# Designing a minibinder against a MAGE domain

Our target was a MAGE domain-containing protein from Laurasiatheria.

Target sequence: MPTIGLLMILLRLIFMKGNSIKETEIWDFLRRLGVHPTKKHLVFRDPKKLITEDVVRQRYLDYWCILHTEPVDYKLQWGPRSNLETSKMKVLKFMAKIYNQDPKDWPAQYREALADEEARARPQPVGPTPATAPASTPSPVS

Starting binder: SLLEEMEESLREGEREGFPRRFVEAFREYVERARRNGDSPEALEEYAAMNLFFKLDVIEWVERRRQ

Co-folded model of the target and the binder:
Amino acid sequence: MPTIGLLMILLRLIFMKGNSIKETEIWDFLRRLGVHPTKKHLVFRDPKKLITEDVVRQRYLDYWCILHTEPVDYKLQWGPRSNLETSKMKVLKFMAKIYNQDPKDWPAQYREALADEEARARPQPVGPTPATAPASTPSPVS
Amino acid sequence: SLLEEMEESLREGEREGFPRRFVEAFREYVERARRNGDSPEALEEYAAMNLFFKLDVIEWVERRRQ
């Protein structure tokens, strides 16, 4: 199983960047954190494989090709398993617990996590979507 | 080594003015890493803590630049 700590970092990075991030951008962050794609890590061993294969296969992250990039680049976002098993607030609470601190000590992230909680708690409008909550697809198809 | 990486992370956080309460919490993990060094689970925990601390320092710096 990949380390829970690294997955939580990836999930946090993704929500910091607006719910998706380019692979090139995520590696820019990870290199600054001391995690290199082409170097074995003392703890995480093979970070490239862990991030682009292991957690993607387990459906924790989605990983897909961006059209019209040169060289080819990819995007990452929260996968369906991450969206079911955790949330922005839970990620922030995990971090706060590690520091033995309050999530409110990160005010911008706390505000976004509260907004995410509110969005998750609101029921969808019954049947057709109202004008203020436009449906991406007009059909309630299976 | 992980211990050297964690100590470097501490220096960076202090240099950037990261809040003392977070620096002190992370310093405690550096001390635990020095005492306990070889346990596989402890090593993973300390590496994760190092990544979280560094990310928080990066965000601190980015916020101040805006």

Every structure and binding outcome here was computed, not measured.

## 1. L55F and E59Q

We began in the binder's third helix, where L55 lay against target R12, L13 and M16, and E59 touched M16 and hydrogen-bonded to Q109. Per the model, binding after L55F and E59Q moved neither up nor down, so the starting design remained the current lead. F55 met target R12, F29 and L33, while Q59 made only glancing contacts. Gains and losses may have cancelled.

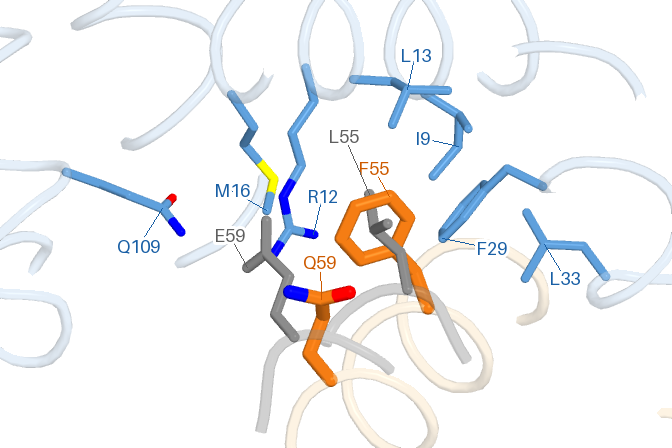
L55F and E59Q, with old side chains gray, new ones orange, and target residues including R12, M16 and F29 blue. These views use one predicted model apiece and draw its polar contacts as dashes; only those that persist from model to model count as bonds in the text.

## 2. F52E and K54L

Binder F52 nestled among target M8, I9, F94, M95 and I98, while K54 hydrogen-bonded to the backbone of target L33. Predicted affinity after F52E and K54L stood far below the current lead's. The mutant could not be placed reliably on the target. Burying a carboxylate among hydrophobic residues was a plausible cause, though K54L may have contributed.

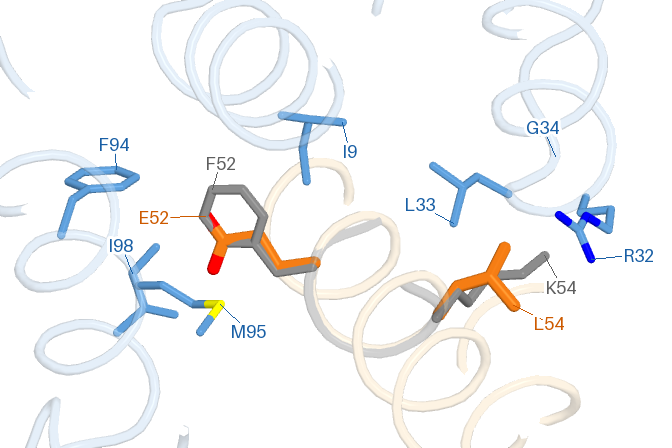
F52E and K54L laid onto the earlier pose, near target I9, L33, F94 and I98.

## 3. L43R and Y46F

Earlier in that helix, L43 grazed target V43, and Y46 had no lasting partner. L43R with Y46F was expected to leave the complex about as strong, and neither was kept. R43 only brushed target L42 and V43, and F46 stayed unengaged, suggesting that both positions were peripheral.

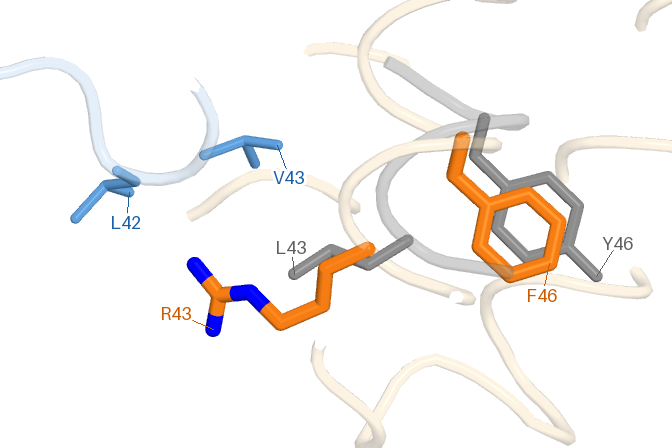
L43R and Y46F, with target L42 and V43.

## 4. E44D and I58M

Toward opposite ends of helix 3, E44 rested on target T3 and V43, and I58 on R32 and L33. With E44D and I58M, modelled engagement was enhanced, and this mutant became the current lead. D44 retained target T3, while M58 added F29. Flexible methionine may have fitted that patch better, but the pairing left the credit undivided.

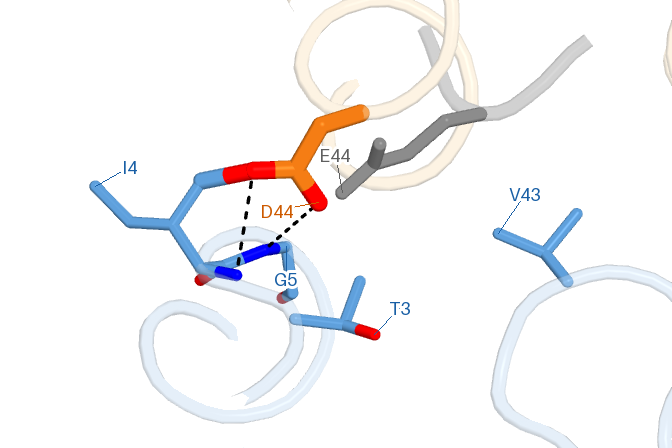
E44D beside target T3, I4, G5 and V43.

## 5. Y29K

Over in binder helix 2, Y29 leaned on target I98 and hydrogen-bonded to the K97 backbone. Y29K greatly increased predicted affinity and was carried forward. K29 lay against target I98 and hydrogen-bonded to its backbone and to N100, while binder E28 also gained a bond to N100. Lysine's flexible chain and terminal amine probably suited this partly polar edge better than a rigid ring.

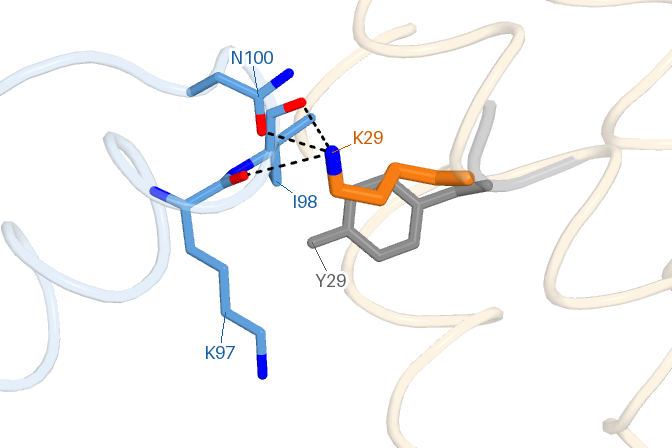
Y29K beside target K97, I98 and N100.

## 6. D44L and E62I

Binder D44 now touched target T3 and I4 and bonded to the I4 backbone, while E62 formed a salt bridge with target R32. After D44L and E62I, computed binding moved sharply downward from the current lead. L44 kept only target T3, I62 skimmed F29, and binder L55 lost M16. Hydrocarbon side chains could replace neither polar interaction, and either loss might have mattered.

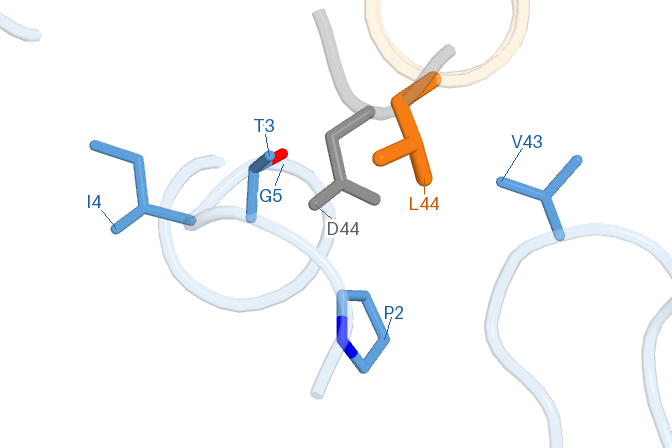
D44L near target T3, I4 and G5.

## 7. F26T

F26, in binder helix 2, made only slight contact with target I98. Predicted affinity after F26T stood far below that of the current lead. T26 grazed target Y99, and binder M49 lost its contact with K97. Those small changes hardly explained the drop; perhaps the ring had supported the binder's own fold.

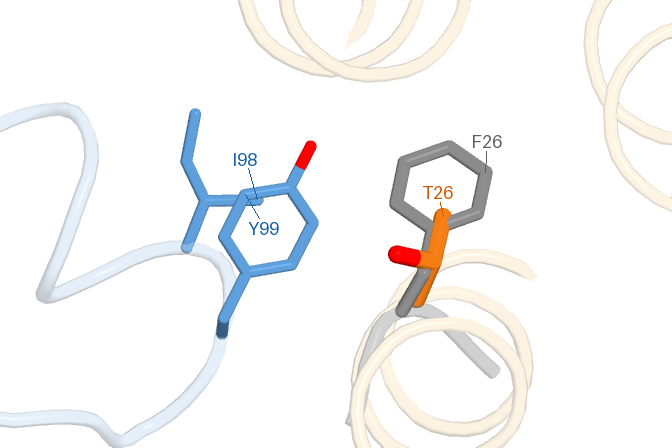
F26T near target I98 and Y99.

## 8. E45T and F52L

In helix 3, E45 touched target F94 and paired with K97, while F52 filled its hydrophobic pocket. E45T with F52L was expected to weaken the complex greatly. T45 disengaged, L52 reached only target I9 and M95, and binder K29 and D44 lost hydrogen bonds. New contacts from binder R21 to target Q101 and D105 did not compensate. An underfilled pocket, the missing salt bridge, or both were likely responsible.

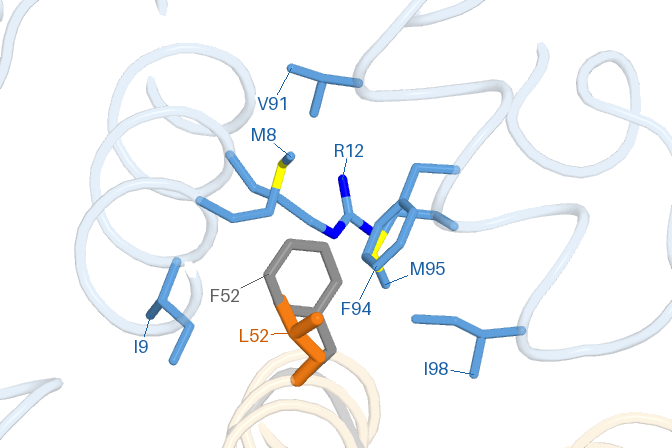
F52L among target M8, I9, F94, M95 and I98.

## 9. A25D

The small A25 of binder helix 2 sat against target Y99. Once the binder took on A25D, its predicted engagement was severely impaired. D25 found no steady partner, and binder E28 and K29 lost their bonds to target N100, although E59 gained a salt bridge to R12. A charge in this snug spot probably displaced helix 2.

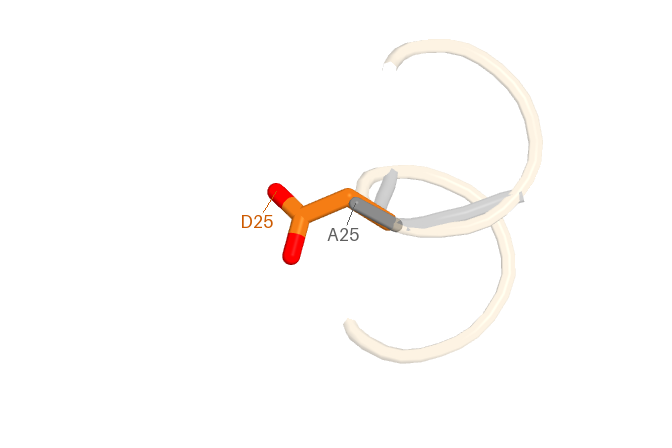
A25D, with the old binder laid onto the new pose and no target residue close enough to draw.

## 10. E28F and D44Q

Binder E28 and D44 hydrogen-bonded to target N100 and the I4 backbone, respectively. With E28F and D44Q, computed affinity decreased relative to the current lead. F28 had no stable contact, while Q44 bonded instead to the backbone of target M1 and touched P2 and I4. Either original hydrogen bond may have been worth more than these replacements.

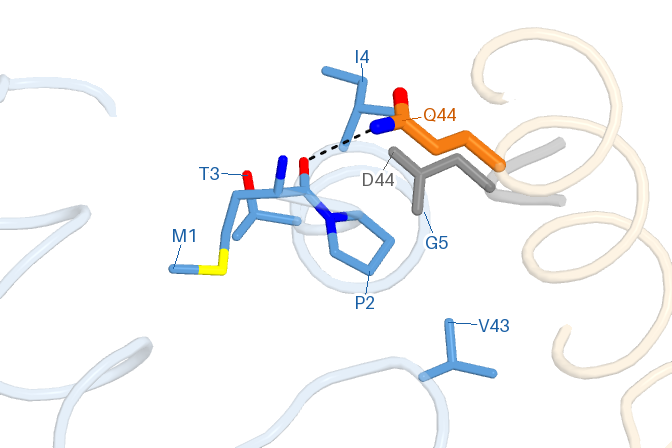
D44Q near target M1, P2 and I4.

## 11. F52R

Next, binder F52, surrounded by residues including target I9, F94 and M95, was changed alone. Per the model, F52R moved binding steeply downward. R52 retained only target M95 and I98, and binder E28 and K29 lost contacts, despite gains at L51 and E59. This single substitution suggested that the pocket favored a large, uncharged ring, consistent with the glutamate and leucine mutants.

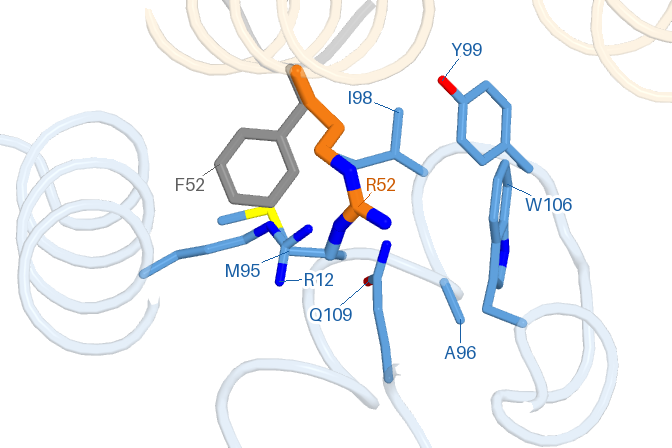
F52R near target R12, M95, I98 and Y99.

## 12. L43R and E59R

In the current lead's third helix, L43 had no steady contact and E59 merely brushed target M16. Predicted affinity after L43R and E59R stood above the current lead's, and both were kept. R43 grazed target L42 and V43, R59 settled against M16, and the backbone of binder F52 gained a hydrogen bond to R12. Better packing may have outweighed repulsion between R59 and nearby target R12, though neither substitution was tested alone.

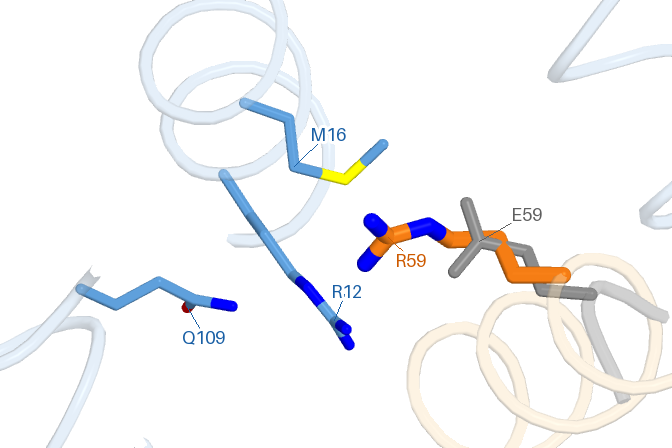
E59R near target R12, M16 and Q109.

## 13. L2F and E62M

L2, in binder helix 1, skimmed target L42 and V43, while E62 still paired with R32. L2F with E62M was expected to leave binding essentially unchanged, so the current lead stayed. F2 brushed target V43, and M62 disengaged. The salt bridge thus looked dispensable here, hinting that D44L had been the costlier substitution in mutant 6.

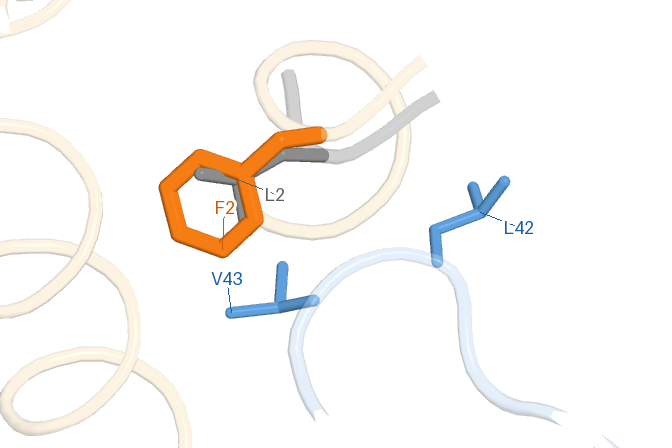
L2F near target L42 and V43.

## 14. E5D

Also in helix 1, E5 scarcely reached target L42. With E5D, modelled engagement was preserved, and the substitution was not adopted. The shorter D5 had no steady contact, while binder M58 picked up target L33. Position 5 apparently contributed little.

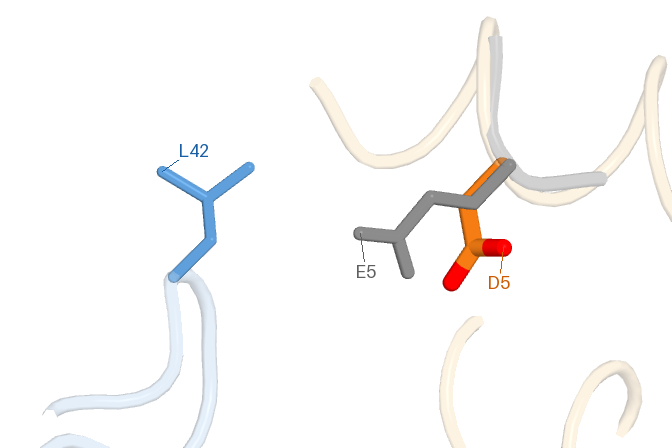
E5D with target L42.

## 15. F18L and M49L

F18, in a binder loop, grazed target Y99, and M49 in helix 3 spanned target F94 and I98. With F18L and M49L, predicted affinity decreased steeply from the current lead. L18 lost contact, L49 kept only I98, and binder K29 lost its hydrogen bonds, although F22 gained target W106. Either substitution might have unsettled helix 2.

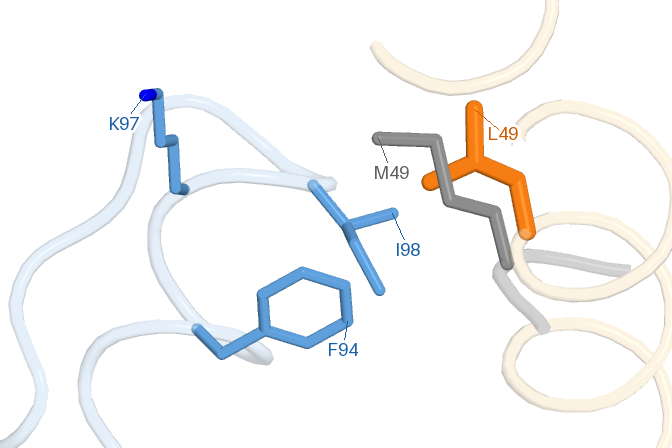
M49L beside target F94, K97 and I98.

## 16. F53Y

F53, in binder helix 3, rested on target Y99. Per the model, F53Y moved binding neither up nor down, and the current lead stood. Y53 kept the same contact, suggesting that the ring did the work and the hydroxyl was simply tolerated.

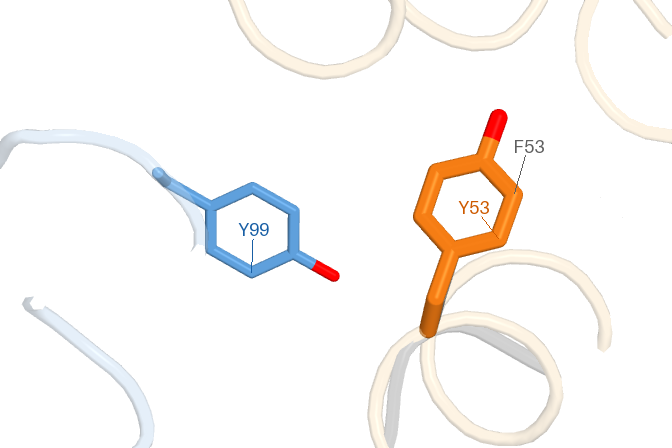
F53Y beside target Y99.

## What this target wanted

The best design was mutant 12, carrying Y29K, L43R, E44D, I58M and E59R. It had a confidently modelled interface and was predicted to bind far better than the start.

Final binder: SLLEEMEESLREGEREGFPRRFVEAFREKVERARRNGDSPEARDEYAAMNLFFKLDVMRWVERRRQ

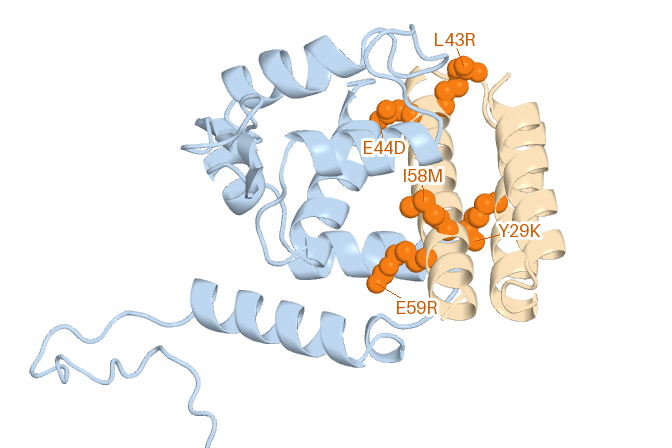
The final complex, with the target pale blue, the binder pale orange, and side chains that differ from the start as orange spheres.

So what did the predictions favor? At the center was a hydrophobic face on binder helix 3, with phenylalanine at 52, flanked by A48, M49, L51 and L55. An aromatic ring at 53 met target Y99, and binder D56 paired with target R12. Around that center, they favored alanine at 25, phenylalanine at 26, and lysine at 29 to reach the target backbone and N100.

Paired substitutions gave less direct support for a short hydrogen-bond acceptor at 44, glutamates at 28 and 45, methionines at 49 and 58, and arginine at 59. Binder positions 2, 5, 43 and 46 appeared tolerant. Above all, the predictions argued against a charge at 52, an acid at 25, a small polar residue at 26, and changes that disturbed the hydrogen bonds at the interface's edges.